# Side-chain swaps in a nanobody against a YugN-like protein

The target is a YugN-like family protein from Thermoactinomycetaceae: MIFYDSKTKGIKKEFGEMEKLMKKLGFVRWSWDYERVTYDYKLSANGVSYYLRLSGDVVNDKRLEHPKALLELGTPVFSRHFFPHGLDDTAEVPEELKEEVQQLLNDLEKALLEEKK

The starting nanobody, numbered sequentially rather than by an antibody scheme, is: QVQLVEYGGGSVQAGGYLRLSCVASGSSISYYAMGWYRQAPGKERELVASIERDDSTNYADSVKGRFTISRDNAKNTVYLQMNSLKPEDTAVYYCAAENLGYGSKSYWGQGTQVTVSS

Computed backbone of the complex, before any changes:
């Protein structure tokens, strides 16, 4: 399930800042290359594994894992994990997870849109 | 890209045990979901056990309580401890790795034979 209404799309954050924010929110950076990163939050219901994923692309002249690599963020995606067939982003959020997923989406937007004073 | 080679297959009597190893090269398994599939003659390949990137494990009902999947990221190796073996466990056992990153991809070993005689 793709959350097209989320305000995360197009937000730009430096990689060093993103690492701190996403770790605090419980997301894990499992996969990256010089140009792209994925942050995953694992969810489980009825013995099935799911992920809420936020991806970012480097849009300046740096590369990952440079702390000043500037990430442009995408739209959050909820996926069902089918080992070894990958992630299924057509899966709907199970009823048991709907409140938690909505809270995660709200926490993501709050953290990513927050301005420092 | 990761390459996978299985070791530890063989023949045992029912009630016996085996330990399979899957040695990976080309990439660290710490970034992969890992697992074991098996295929008996004339049957479809079936999931036996998997271990996720966070070390959470999943088992087929037919092996639950008898088999244990584990991994050692420092040795780049995944294990399947197989206890209380039954003739129904006879199959070729395949190691699999899954990169869940951008452009998600799966990798398979060539398999190792396990034979359990009555």

All structures here are modelled, and the effects on binding are estimates that no experiment has tested.

## CDR3 and the surface around target Phe83

The first mutant has leucine in place of Tyr102, a CDR3 residue that lies against target Arg36 and hydrogen-bonds to it. Predicted affinity is essentially unchanged, so the starting design remains the baseline. Leucine touches target Arg36 and Thr38, and this packing may offset the lost hydrogen bond.

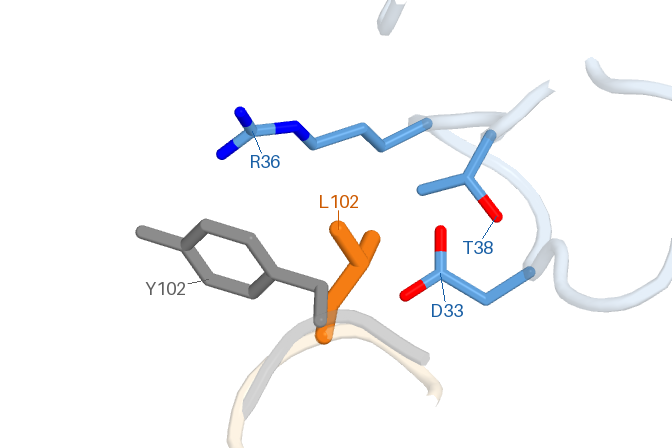
Leucine (orange) in place of Tyr102 (gray), with target Asp33, Arg36 and Thr38 (blue). Each close-up shows one of several predicted models, with close polar atoms joined by dashes; the text follows the consensus of the predictions, so the two can differ.

The next mutant combines methionine in place of Gly35 with phenylalanine in place of Ala96. The glycine only grazes target Phe83, while the alanine rests against it. Predicted affinity decreases sharply, and neither swap is kept. The model finds no reliable binding arrangement, possibly because the larger side chains fill the space that Phe83 needs.

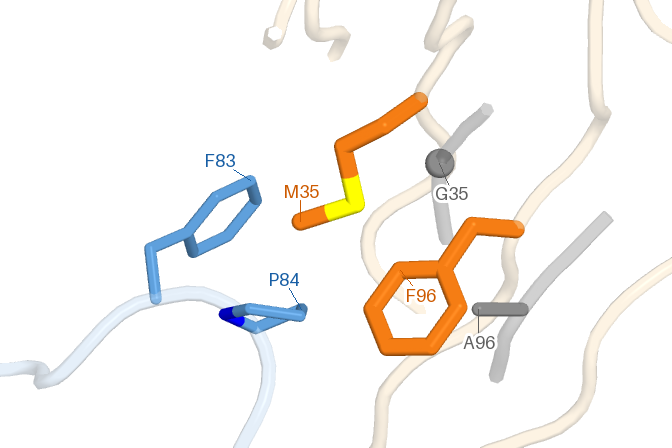
Methionine in place of Gly35 and phenylalanine in place of Ala96, with target Phe83 and Pro84.

Arginines then stand in place of Leu100 and Gly101. The leucine contacts target His81, Gly86 and Leu87 and makes a backbone hydrogen bond to target Arg53; the glycine skims target Ser31 and Arg53. By the model, this mutant is far less likely to bind. No dependable complex emerges, and added bulk or positive charge near the target's arginines could be responsible.

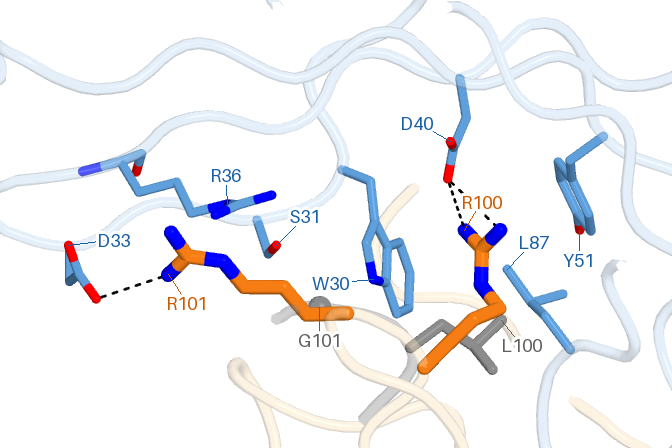
Arginines in place of Leu100 and Gly101, with target Trp30, Arg36, Asp40, Tyr51 and Leu87.

Another mutant has leucine in place of Tyr31 and arginine in place of Ser106, residues in marginal contact with target Trp30 and Pro84, respectively. The modelled interaction gets much weaker, and the baseline stands. With the binder's placement uncertain, contacts cannot show which swap does the damage.

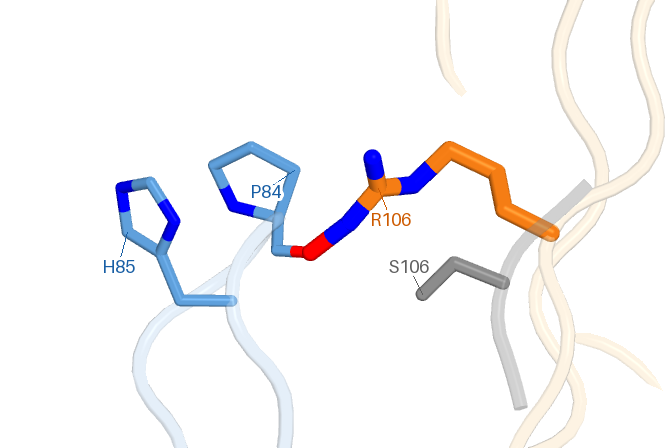
Arginine in place of Ser106, with target Pro84 and His85.

Leucine in place of Tyr102 returns, now with histidine in place of Ser104. In the baseline, the tyrosine engages target Arg36 and the serine hardly reaches target Gly86. Predicted affinity increases, and both swaps enter the baseline. Leu102 lies against target Trp32, Asp33 and Arg36, while His104 touches target His85 and Gly86 and hydrogen-bonds to the backbone of Pro84 and Gly86. Binder Asp54 loses its packing against target Lys42. Broader coverage of the target's loops may explain the gain, which belongs to the pair.

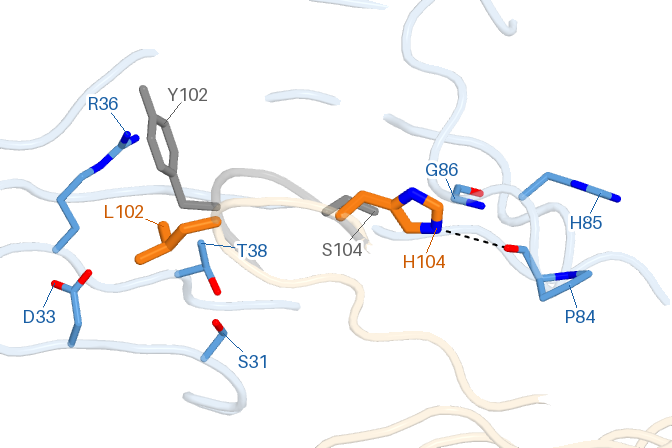
Leucine in place of Tyr102 and histidine in place of Ser104, with target Asp33, Arg36, Pro84, His85 and Gly86.

## CDR2 and CDR1 at target Lys42 and the tryptophans

In CDR2, aspartate goes in place of Ser56, which hydrogen-bonds to target Lys42. The modelled interaction gets stronger, and the swap is carried forward. Asp56 forms a salt bridge with Lys42 and a hydrogen bond to target Ser44. Nearby, binder Asp54 regains its packing against Lys42, and binder Glu52 settles against target Ser49. A carboxylate probably suits the positively charged lysine better than a neutral hydroxyl does.

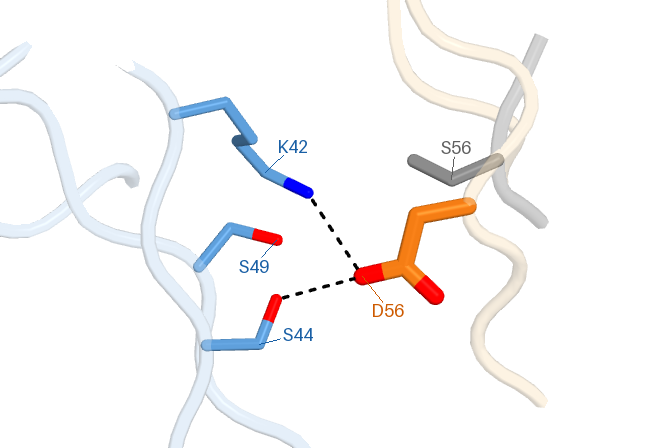
Aspartate in place of Ser56, with target Lys42, Ser44 and Ser49.

A CDR1 mutant has arginine in place of Tyr31, which in this baseline leans on target Trp30 and Trp32. Predicted affinity holds level, and tyrosine stays. Arginine keeps only the Trp32 contact, and packing is lost between binder Glu52 and target Ser49 and between binder Leu100 and target Tyr51. These contacts seem to contribute little.

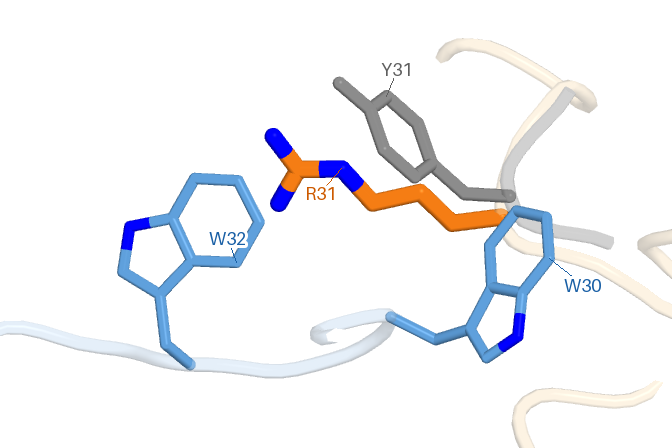
Arginine in place of Tyr31, with target Trp30 and Trp32.

## CDR3 along the target loop from Pro84 to Leu87

Phenylalanine in place of Leu100 is next paired with leucine in place of Gly101. Leu100 sits against target Tyr51, His81, Gly86 and Leu87, its backbone bonded to target Arg53, while Gly101 brushes target Ser31 and Arg53. Predicted affinity is far lower, and the pair is dropped. The model again cannot place the binder with confidence. Since neither swap adds charge, bulk alone may be enough to disrupt this stretch, although losing glycine's flexibility could also matter.

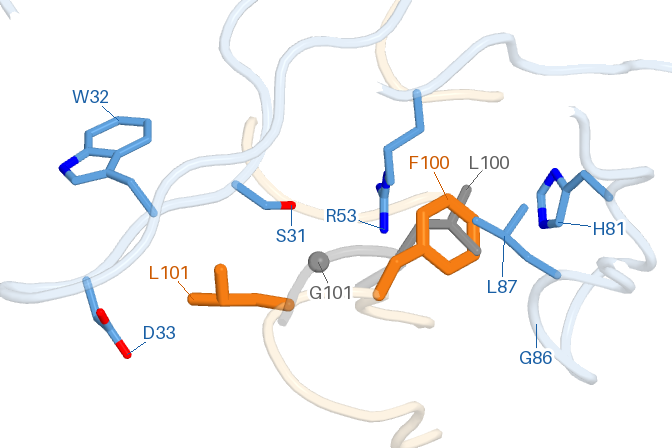
Phenylalanine in place of Leu100 and leucine in place of Gly101, with target Ser31, Arg53, His81 and Leu87.

A reversion puts serine in place of His104, which contacts target His85 and Gly86 and bonds to the backbone of Pro84 and Gly86. The mutant is about as likely to bind, by the model, and the baseline keeps histidine. Serine makes only faint contact with Gly86, so the histidine's hydrogen bonds appear dispensable here, and the earlier gain cannot be assigned to them alone.

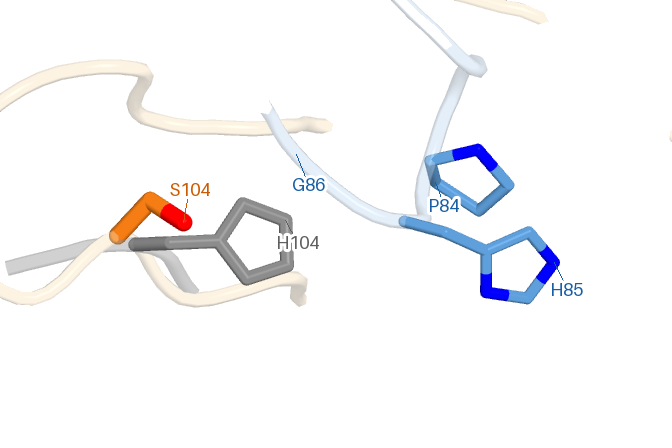
Serine in place of His104, with target Pro84, His85 and Gly86.

Further along CDR3, valine goes in place of Ser106, which scarcely meets target Pro84. Predicted affinity is higher, making this mutant the baseline. Valine packs against the proline ring, and the backbone of binder Gly101 gains a hydrogen bond to target Arg53. The nonpolar match plausibly outweighs the losses elsewhere: hydrogen bonds from binder Tyr37 to the target Phe83 backbone and from binder Glu52 to target Ser49, and the contact of binder Leu100 with target Tyr51.

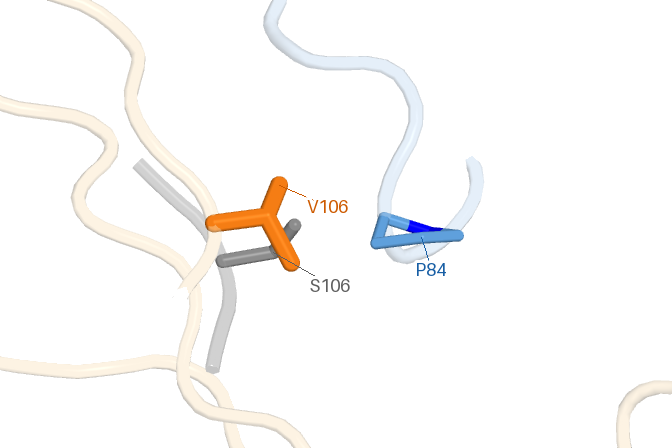
Valine in place of Ser106, with target Pro84.

## Binder position 102 beside target Arg36

Tyrosine is restored in place of Leu102, which touches target Trp32, Asp33 and Arg36. The modelled interaction is about as strong as before, and leucine is retained. Tyrosine lies along target Arg36, Val37 and Thr38, apparently trading one patch for a comparable one, while binder Gly101 loses its bond to target Arg53.

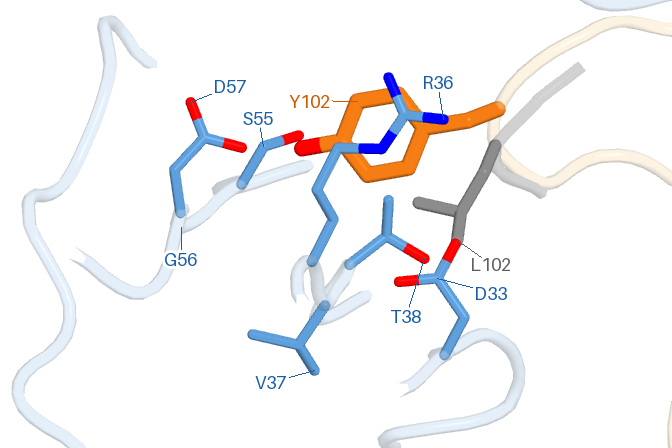
Tyrosine in place of Leu102, with target Asp33, Arg36, Val37 and Thr38.

Proline in place of Leu102 brings a rigid ring to the leucine's site beside target Trp32, Asp33 and Arg36. Predicted affinity hardly moves, leaving the baseline as it is. Proline keeps those partners and adds target Thr38. Binder Tyr31 gains contact with target Trp30 and the Gly101 hydrogen bond again disappears, changes that may roughly cancel.

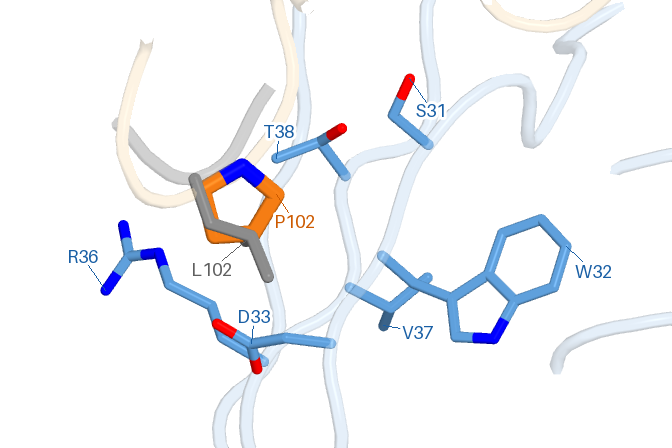
Proline in place of Leu102, with target Trp32, Asp33, Arg36 and Thr38.

With phenylalanine in place of Leu102, an aromatic ring faces the same target residues. There is no appreciable change in predicted affinity, and the swap is not adopted. The ring spreads over target Ser31, Trp32, Arg36, Val37 and Thr38, while binder Tyr31 shifts from target Trp32 to Trp30. This patch seems to accept varied side chains without rewarding wider contact.

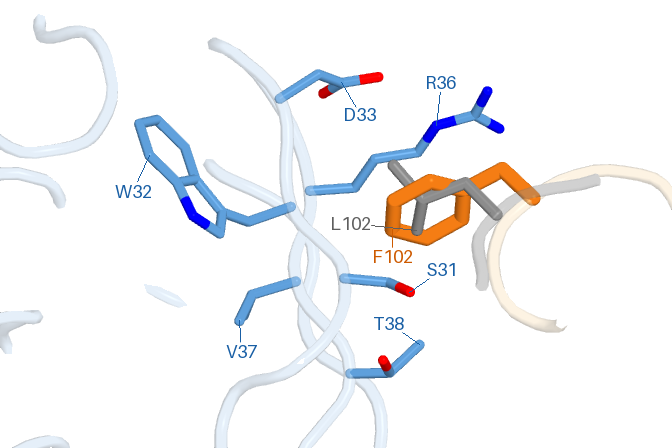
Phenylalanine in place of Leu102, with target Ser31, Trp32, Arg36, Val37 and Thr38.

## The target strands around Asp40 and Tyr51

A CDR2 mutant has valine in place of Ser50 and tryptophan in place of Arg53. The serine touches target Phe83. The binder's arginine lies against target Trp30 and Tyr51 and forms a salt bridge with target Asp40, despite sitting near the target's own Arg53. Predicted affinity decreases greatly, and both swaps are discarded. Valine still meets Phe83, and tryptophan contacts target Val28, Trp30 and Tyr51, hydrogen-bonding to the last. The missing salt bridge is a plausible cause, although the valine or the contacts that shift elsewhere may contribute.

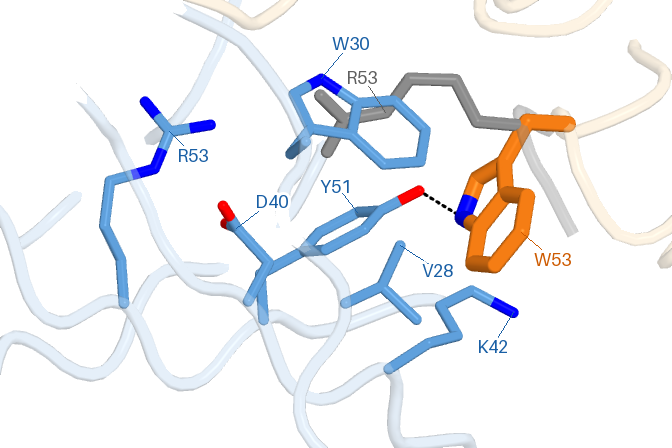
Tryptophan in place of binder Arg53, with target Val28, Trp30, Asp40 and Tyr51.

Proline in place of Ala96 is combined with arginine in place of Leu100. The alanine borders target Phe83, and the leucine borders target His81, Gly86 and Leu87. The modelled interaction gets far weaker, so the baseline holds. Proline keeps the Phe83 contact. Arg100 leaves Gly86, reaches target Trp30 and Tyr51 and forms a salt bridge with target Asp40, but comes close to target Arg53. Binder Glu52 also loses its hydrogen bond to Tyr51. Charge repulsion may outweigh the new contacts, or proline may strain the binder's backbone.

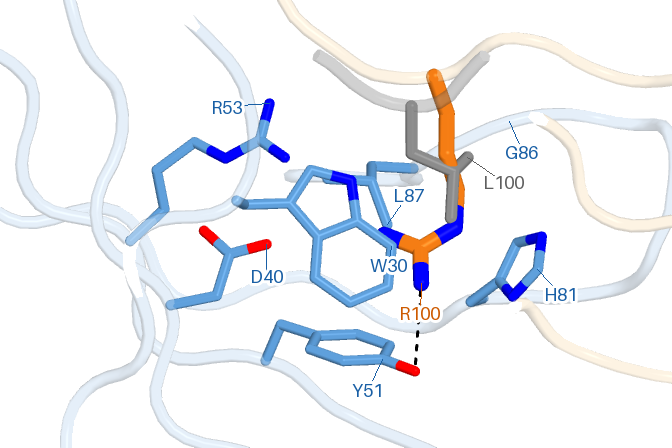
Arginine in place of Leu100, with target Trp30, Asp40, Tyr51 and Arg53.

Isoleucine in place of binder Arg53 then accompanies arginine in place of Leu100, altering the partner of target Asp40 and the residue against target His81, Gly86 and Leu87. By the model, the mutant is much less likely to bind, and it is set aside. Isoleucine touches only target Trp30. Arg100 takes over the salt bridge to Asp40, again near target Arg53. Supplying the charge from position 100 apparently cannot replace the original arrangement, though neither swap is tested alone.

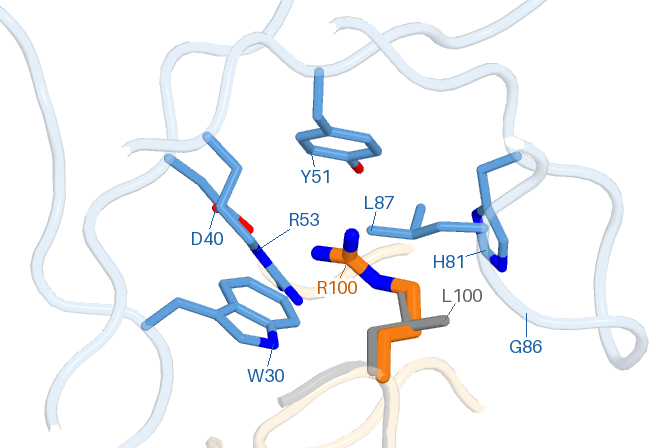
Arginine in place of Leu100, with target Asp40, Arg53, His81, Gly86 and Leu87.

## The interface as a whole

The best design has aspartate in place of Ser56, leucine in place of Tyr102, histidine in place of Ser104 and valine in place of Ser106. Its predicted affinity is far higher than that of the starting nanobody.

Its sequence is: QVQLVEYGGGSVQAGGYLRLSCVASGSSISYYAMGWYRQAPGKERELVASIERDDDTNYADSVKGRFTISRDNAKNTVYLQMNSLKPEDTAVYYCAAENLGLGHKVYWGQGTQVTVSS

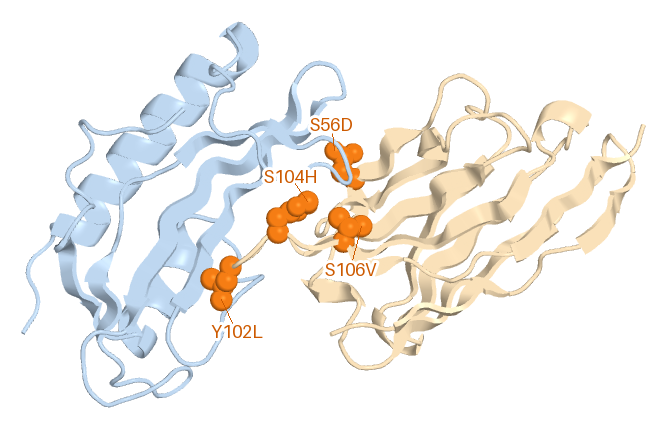
The final complex, with the target pale blue, the binder pale orange and the side chains that differ from the start as orange spheres.

The predictions favor a binder that leaves room for target Phe83, surrounding it with small side chains at positions 33, 35, 50 and 96, alongside Tyr37 and Leu47. They also favor a compact nonpolar residue at 106 against target Pro84, and an acidic residue at 56 joining Asp54 at target Lys42. These last preferences are the best supported, since each rests on a single swap.

The preferred models keep binder Arg53 paired with target Asp40, and retain Leu100 and Gly101, whose backbones bond to target Arg53. Binder Glu52 and Glu98 supply hydrogen bonds around target His81, though neither is varied. Positions 31, 102 and 104 appear more permissive: 31 accepts arginine, 104 accepts serine, and 102 accepts leucine, proline or an aromatic ring.

The predictions disfavor crowding the Phe83 site, enlarging positions 100 and 101, placing arginine at 100 or 106, and exchanging binder Arg53 for a hydrophobic residue. Each of these cautions comes from paired swaps, so it is firmer for the combination than for either position alone.